A helical minibinder against a glyoxalase-like domain

The target was a glyoxalase-like domain-containing protein, and the chain studied may represent a single domain of it. The binding site comprised several strands and neighbouring loops, where hydrophobic side chains lay among charged ones.

Target sequence: MHKSRLGDLVIDCQGGNIDDHAAFWAGALGRTVEEKPKSPRYRRLYGKEGEIGILLQLVEHAPRVHLDIEADNPDREVERLETLGATIVSKLDRWTVMQATSGHRFCVVHPQLPGFEDAATEWDT

Starting binder, 66 residues: MTMKEKLRAAIRFTMENGGGMTNNEKARLIEAIFDRLAEEYGDDEEQYDDAFYLLDMVLFYLVENQ

A model of the two together, with the target as the first chain:
Amino acid sequence: MHKSRLGDLVIDCQGGNIDDHAAFWAGALGRTVEEKPKSPRYRRLYGKEGEIGILLQLVEHAPRVHLDIEADNPDREVERLETLGATIVSKLDRWTVMQATSGHRFCVVHPQLPGFEDAATEWDT
Amino acid sequence: MTMKEKLRAAIRFTMENGGGMTNNEKARLIEAIFDRLAEEYGDDEEQYDDAFYLLDMVLFYLVENQ
Repeated sequence: MHKSRLGDLVIDCQGGNIDDHAAFWAGALGRTVEEKPKSPRYRRLYGKEGEIGILLQLVEHAPRVHLDIEADNPDREVERLETLGATIVSKLDRWTVMQATSGHRFCVVHPQLPGFEDAATEWDT
Repeated sequence: MTMKEKLRAAIRFTMENGGGMTNNEKARLIEAIFDRLAEEYGDDEEQYDDAFYLLDMVLFYLVENQ
């Protein structure tokens, strides 16, 4: 038994300056950029309570958006998603990249955002 | 040595001596070494954050180049 939920919508930005990307998206969405980022590859955009989390990421591949699924037991969530037809692209302790049956890549991560326990779906598998 | 310097040495060692390993296997080894170094450096946030920077860059590289 484990829990999972939709976490961040991740905006994958191909190259450039992540602070410039963050300024654009924060302006476009009416969000604020985190003030003390922990990494040069990520910027979080803070929204109103209840809004989906948005994280910018610098990437080398073509621009796209992907979803992060949060799970309290990522290994069991990966197994569950495999039964739905997803495949593992890369599996690390910090994140697992999967490919959906639609061809979209997405990630399974540990809980990142507040409110996981109340919002998550419990799975019996 | 700084945590970042130790991590860089471990990355170099892994890349030079990991010829039979996949990039995912190399990434997992480097993750494990980082976790051990984090234990060694304890509550030194500046050391941790600086080393995490390098970790994230290398893990992303290995994932993208499989």

The binder initially met this site mainly through its second and third helices. Helix 2 lay along the target segment from Ser90 to Arg94, while helix 3 reached from that segment and Trp95 across to the target's Pro40, Arg41 and Tyr42. All structures and binding effects described here were predicted by a model, and experiments might show otherwise. In each round, a script mutated the best binder so far, called the incumbent, and the variant was compared with it.

1. Glu31Gln removed a charge from helix 2. The glutamate had lain against target Leu92 and Asp93, close to the latter's like charge, hydrogen-bonded to the backbone of Asp93 and Arg94, and formed a salt bridge with Arg94. Computed binding went down sharply, and the variant could not be placed reliably on the target. Since glutamine is nearly the same shape, the carboxylate itself was probably what this loop required.

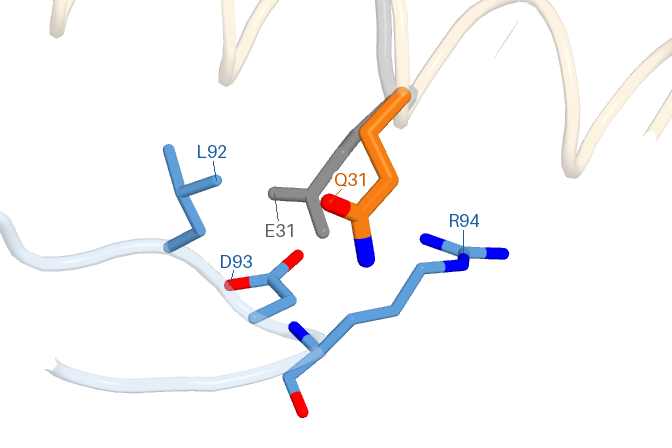
Glu31Gln laid onto the earlier design's pose, with the old side chain gray, the new one orange, and target Leu92, Asp93 and Arg94 blue. In every panel, a dashed line is a polar contact in that particular model; the discussion ignores those that don't recur across predictions.

2. Tyr53Met and Glu64His were made together in helix 3, where the tyrosine had rested on target Pro40 and the glutamate had grazed target His61. The pair was expected to reduce affinity and was discarded. No dependable complex emerged. Aromatic rings stack well on proline, so losing the ring may have mattered, but neither mutation was tested alone.

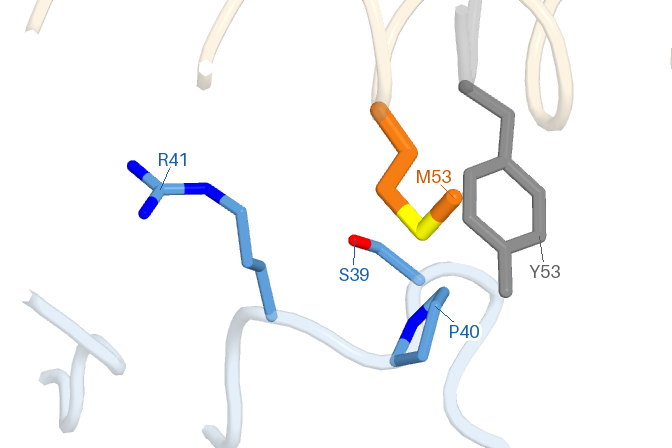
Tyr53Met beside target Ser39, Pro40 and Arg41.

3. Val63Phe enlarged a helix 3 residue that had touched target Ser90 and Leu92. Computed binding went down, and the binder's position became uncertain. The phenyl ring may have been too large for the space that valine occupied.

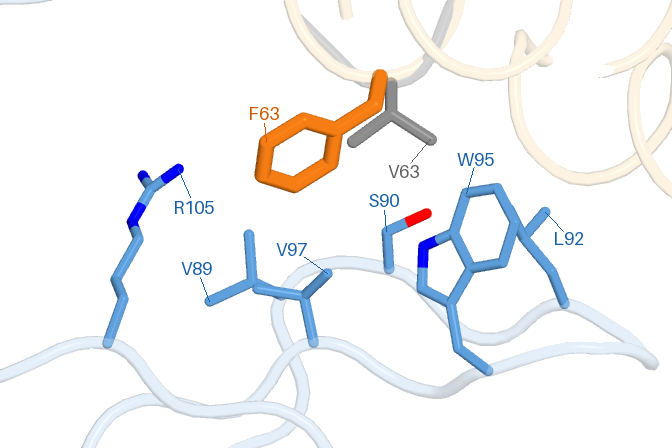
Val63Phe among target Ser90, Leu92, Trp95 and Val97.

4. Ala27Leu replaced a methyl group on helix 2 that had sat against target Leu92. A large reduction in affinity was predicted, with no trustworthy binding geometry. Although leucine suits a hydrophobic neighbour chemically, the helix probably approached too closely here to accommodate it.

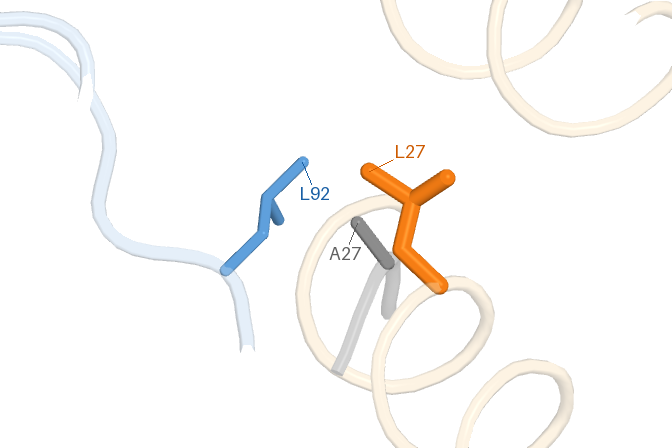
Ala27Leu next to target Leu92.

5. Glu31Arg reversed the charge that had engaged the target loop from Leu92 to Arg94, and Val63Ser put a hydroxyl where valine had met target Ser90 and Leu92. Computed binding fell steeply, and the model found no convincing arrangement. Repulsion from target Arg94 would fit the first round, although lost hydrophobic contact at binder position 63 could also have contributed.

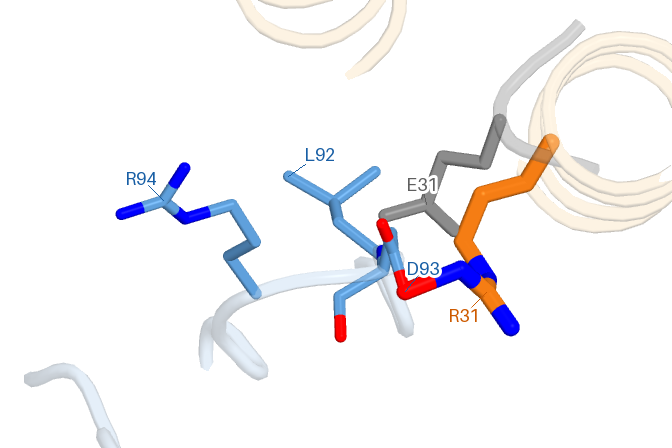
Glu31Arg with target Leu92, Asp93 and Arg94.

6. Phe60Gln exchanged a helix 3 ring, which had contacted target Arg41 and Val59, for an amide. Computed binding was essentially unchanged, so the starting design remained the incumbent. Gln60 still touched Arg41 but not Val59, while binder Met57 gained contact with Arg41 and binder Asn65 hydrogen-bonded to target Glu60. The phenyl ring apparently supplied little that other contacts could not replace.

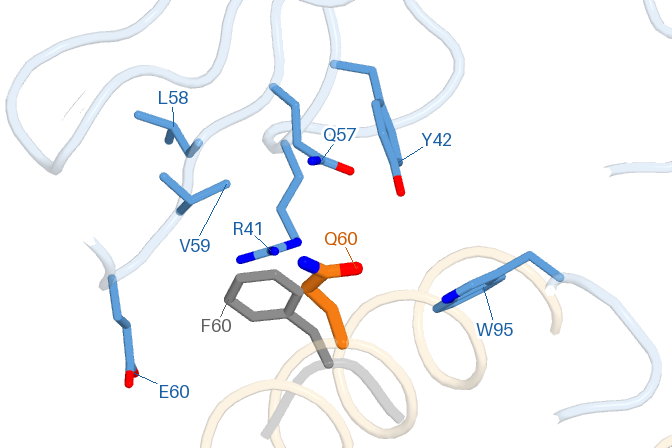
Phe60Gln near target Arg41, Tyr42, Val59 and Glu60.

7. Ala27Met was combined with Glu64Ser. The alanine had adjoined target Leu92, and the glutamate had only brushed target His61. Together the mutations were expected to reduce affinity greatly, and no reliable placement was found. Crowding at binder position 27, as suspected with leucine, was the likelier cause, though the serine's share was not separated.

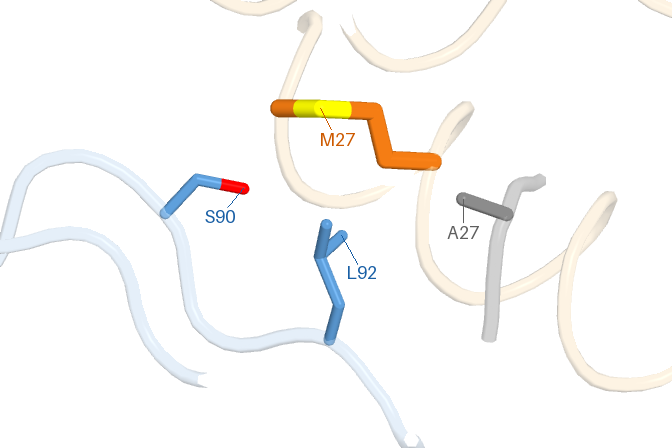
Ala27Met alongside target Ser90 and Leu92.

8. Leu55Gln and Asp56Tyr altered adjacent residues of helix 3. The leucine had leaned on target Arg94, while the aspartate had formed a salt bridge with target Arg41 and both touched and hydrogen-bonded to target Tyr42. Computed binding dropped far below the incumbent's, leaving the new contacts undefined. Removing either the nonpolar support or the charge pair could have been responsible.

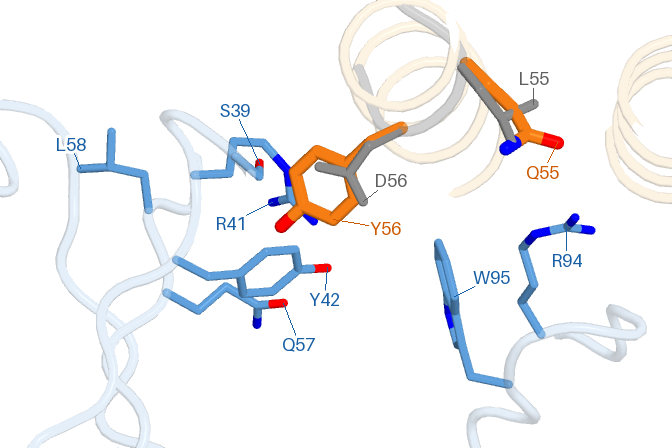
Asp56Tyr and Leu55Gln laid onto the earlier design's pose, with target Arg41, Tyr42, Arg94 and Trp95.

9. Phe60Trp put a larger aromatic group where phenylalanine had met target Arg41 and Val59. The mutation was expected to enhance affinity, and the variant became the incumbent. Trp60 hydrogen-bonded to target Tyr42 and nestled against target Trp95, Val97 and Cys107. Nearby, binder Glu64 settled against target His61, binder Val63 lost contact with target Leu92, and binder Gln66 moved its hydrogen bond from target Ser90 to the backbone of Val89. The indole probably helped by combining a hydrogen-bond donor with enough reach to cover a hydrophobic patch that phenylalanine and glutamine had missed.

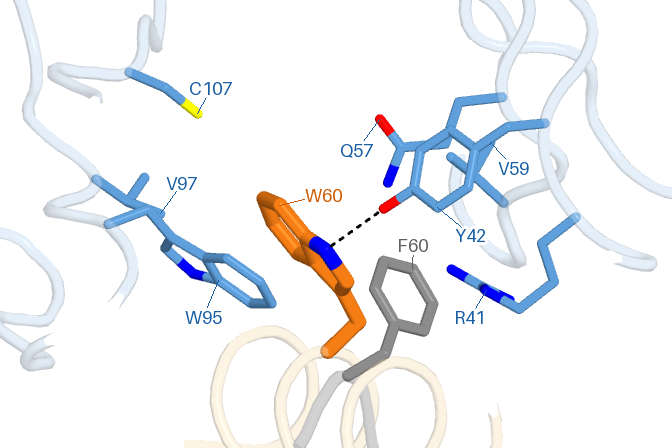
Phe60Trp among target Tyr42, Trp95, Val97 and Cys107.

10. Asp49Tyr and Tyr53Asp swapped two side chains about a turn apart on helix 3. The aspartate had made a salt bridge with target Lys38, and the tyrosine had covered target Pro40. Computed binding went up, and both mutations were carried forward. Tyr49 lay along Lys38 and hydrogen-bonded to it. Asp53 kept the Pro40 contact and added a salt bridge and a backbone-mediated hydrogen bond with target Arg41, while binder Ala27 drew away from target Leu92. The exchange seemingly matched this basic loop better, but neither mutation could be credited alone.

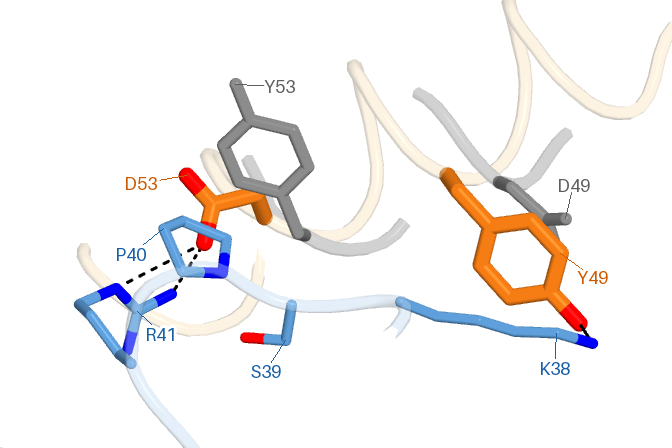
Tyr53Asp and Asp49Tyr along target Lys38, Ser39, Pro40 and Arg41.

11. Glu31Met and Phe34Glu moved an acidic group along helix 2. Glu31 had bonded to the target backbone at Asp93 and Arg94 and paired with the Arg94 side chain, which binder Phe34 had touched in the starting complex. Predicted affinity was much reduced, and the binding mode was unresolved. A nearby carboxylate apparently could not substitute for Glu31, although replacing the phenylalanine may have carried its own cost.

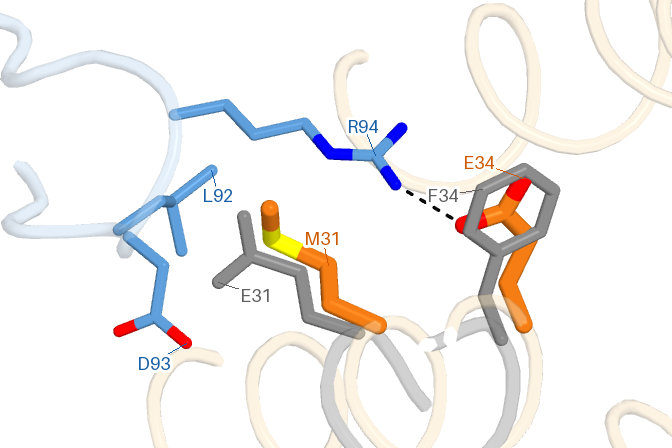
Glu31Met and Phe34Glu opposite target Leu92, Asp93 and Arg94.

12. Leu55Phe introduced a ring where leucine had rested against target Arg94. Computed binding went down, and leucine was retained. Phe55 still touched Arg94, and binder Tyr48 gained a hydrogen bond to it, but binder Glu31 lost its salt bridge there and binder Tyr49 its hydrogen bond to target Lys38. The bulkier side chain may have unsettled the surrounding polar interactions.

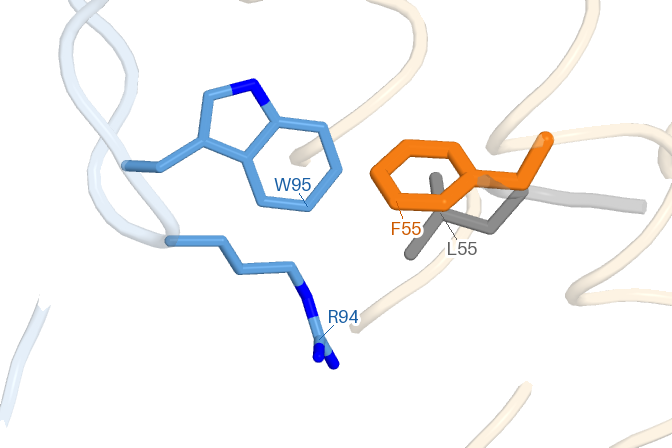
Leu55Phe beside target Arg94 and Trp95.

13. Asn24Ser and Ala27Gly shortened two residues of helix 2. The asparagine had hydrogen-bonded to target Ser90 and the backbone of Lys91, and the alanine by now only skimmed target Leu92. The pair was expected to enhance affinity and passed into the incumbent. Ser24 kept the bond to Ser90, Gly27 stayed in marginal contact, and binder Arg28 came to lie against target Leu92 and Asp93. Binder Asp35 was also no longer close to the like charge of Asp93. Less bulk may have let the helix seat better, consistent with the results for larger residues at position 27.

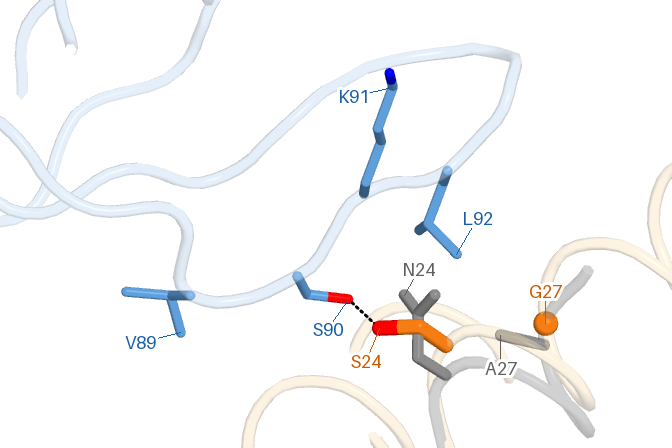
Asn24Ser and Ala27Gly with target Val89, Ser90, Lys91 and Leu92.

14. Leu55Phe was tried on the new incumbent, in which the leucine still contacted target Arg94. Computed binding again declined. The ring preserved that contact, and binder Glu45 and Tyr49 gained others along the target's Lys38 to Pro40 loop, but binder Trp60 lost its hydrogen bond to target Tyr42. Accommodating phenylalanine may have shifted helix 3 at a cost that the added contacts did not repay.

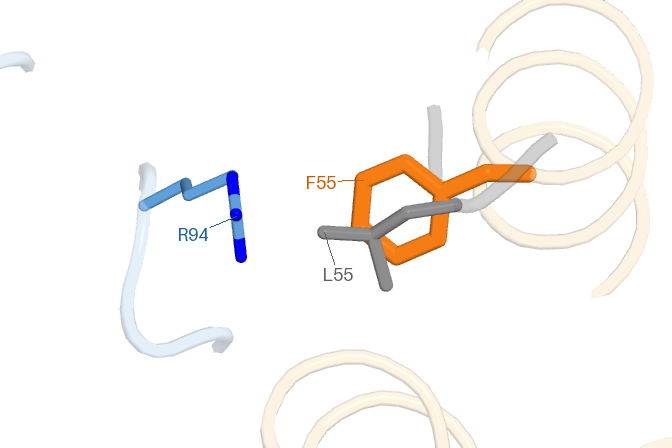
Leu55Phe next to target Arg94.

15. Leu59Ala trimmed a helix 3 side chain that had spanned target Leu92 and Trp95. The mutation was expected to reduce affinity and was not kept. Alanine reached only Trp95. The binder also lost the Ser24 hydrogen bond to target Ser90, the Arg28 contact with target Leu92 and the Leu55 contact with target Arg94. Leu59 thus appeared to fill a central hydrophobic space and steady both helices on the site.

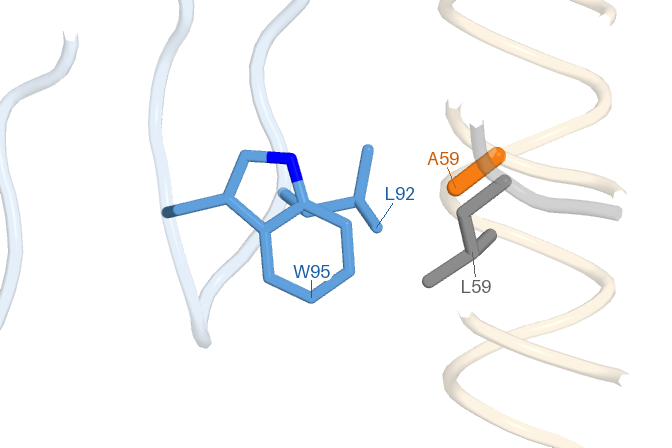
Leu59Ala with target Leu92 and Trp95.

16. Arg28Gln was paired with Leu55Phe. The arginine, on helix 2, had hydrogen-bonded to the backbone of target Lys91 and lain across Leu92 and Asp93, while the leucine had touched target Arg94. Computed binding went down heavily. Gln28 kept only the backbone bond, and Phe55 stayed against Arg94. The hydrogen bonds from binder Ser24 to target Ser90 and from binder Trp60 to target Tyr42 disappeared. The decline exceeded that for Leu55Phe alone, suggesting that arginine's length and positive charge were useful beside the acidic Asp93.

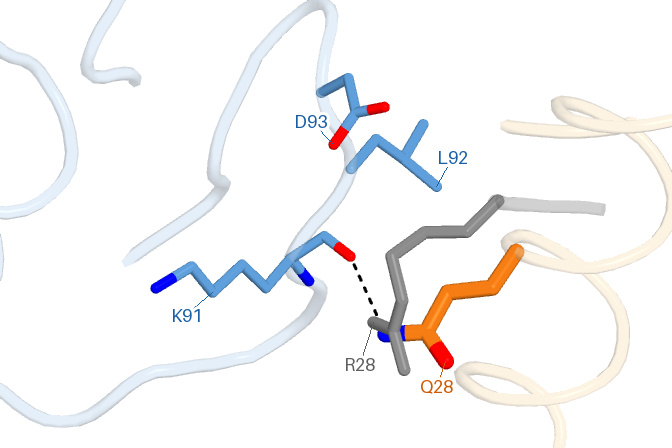
Arg28Gln near target Lys91, Leu92 and Asp93.

17. Glu64Asp shortened a helix 3 acid that, in the incumbent, touched target His61 and formed salt bridges with target Arg64 and Arg105. Expected affinity stayed about the same, and the incumbent stood. Asp64 made only glancing contact with His61 and Arg105. The lost bridges seemingly contributed little, as is common for charge pairs accessible to water.

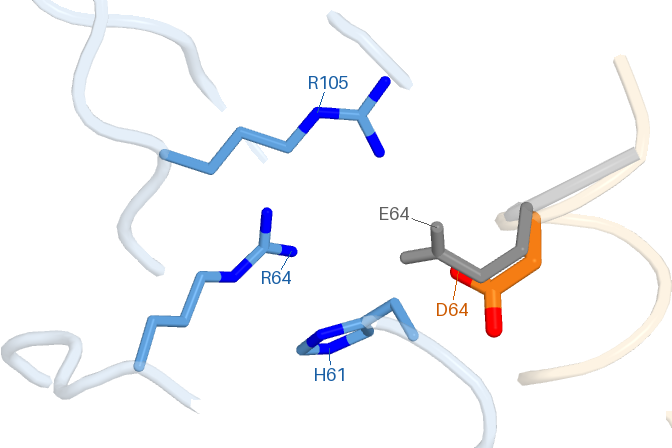
Glu64Asp with target His61, Arg64 and Arg105.

18. Ser24Asn restored the original residue where serine had hydrogen-bonded to target Ser90, and Leu55Phe replaced the leucine against target Arg94. Computed binding went down. Asn24 bonded to Ser90 and the backbone of target Lys91, and Phe55 maintained the Arg94 contact. Binder Arg28 traded its packing against target Leu92 and Asp93 for a salt bridge with Asp93, and binder Trp60 again lost its bond to target Tyr42. The outcome resembled that of Leu55Phe alone, so asparagine's extra contacts brought no evident rescue.

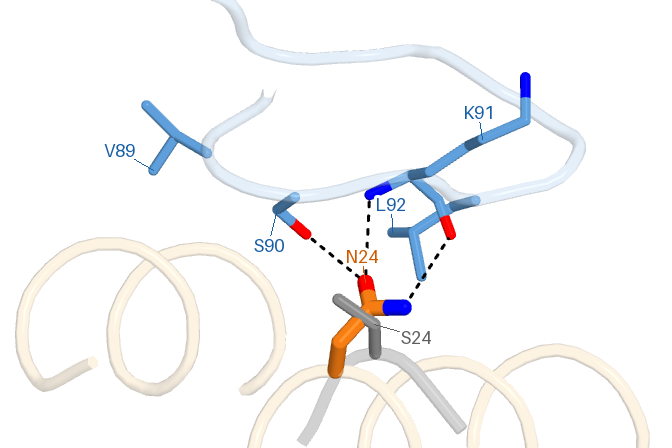
Ser24Asn alongside target Val89, Ser90, Lys91 and Leu92.

19. Asp56Leu substituted a nonpolar side chain of similar shape for the helix 3 carboxylate that had paired with target Arg41 and hydrogen-bonded to target Tyr42. It was expected to reduce affinity severely, and the variant, which had no well-defined place on the target, was discarded. Leucine can make neither interaction, so the position probably depended on polar complementarity more than on filling space.

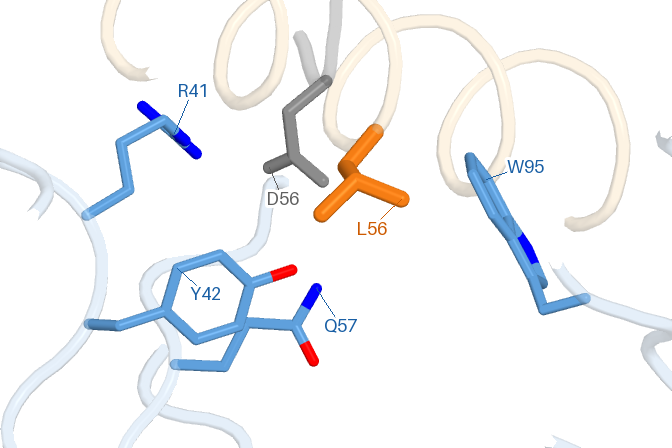
Asp56Leu among target Arg41, Tyr42, Gln57 and Trp95.

The best design was the incumbent established in round 13. It carried Asn24Ser, Ala27Gly, Asp49Tyr, Tyr53Asp and Phe60Trp. Its computed binding was far better than that of the starting design, and its interface was predicted with confidence.

Final binder sequence: MTMKEKLRAAIRFTMENGGGMTNSEKGRLIEAIFDRLAEEYGDDEEQYYDAFDLLDMVLWYLVENQ

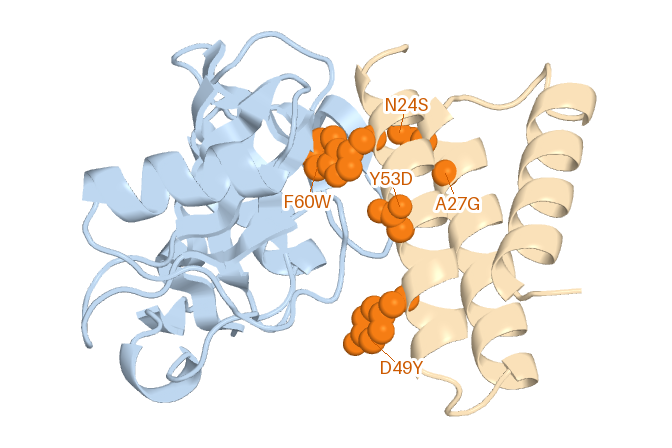
The whole final complex, with the target pale blue, the binder pale orange and the side chains that differ from the start as orange spheres.

Against this target, the predictions favored a hydrophobic centre flanked by precisely placed acids. On the binder, Glu31 engaged target Arg94 and the adjoining backbone, and Asp56 engaged target Arg41 and Tyr42. Every variant that replaced either suffered a large computed loss. Between them, the models preferred leucine at binder position 59 against target Leu92 and Trp95, and tryptophan at position 60 to reach target Trp95, Val97 and Cys107 while bonding to Tyr42.

Around this core, the predictions favored binder Arg28 and Leu55, the small pair Ser24 and Gly27, and the pair Tyr49 and Asp53 facing the target's Lys38 to Arg41 loop. Each pair was supported only as a unit, and the latter's new polar bonds were absent from the final model. Binder position 64 accepted either acid. The changes to avoid, by these predictions, were removing the carboxylate at binder position 31 or 56, adding bulk at 27, shortening Leu59, and placing phenylalanine at 55 or 63.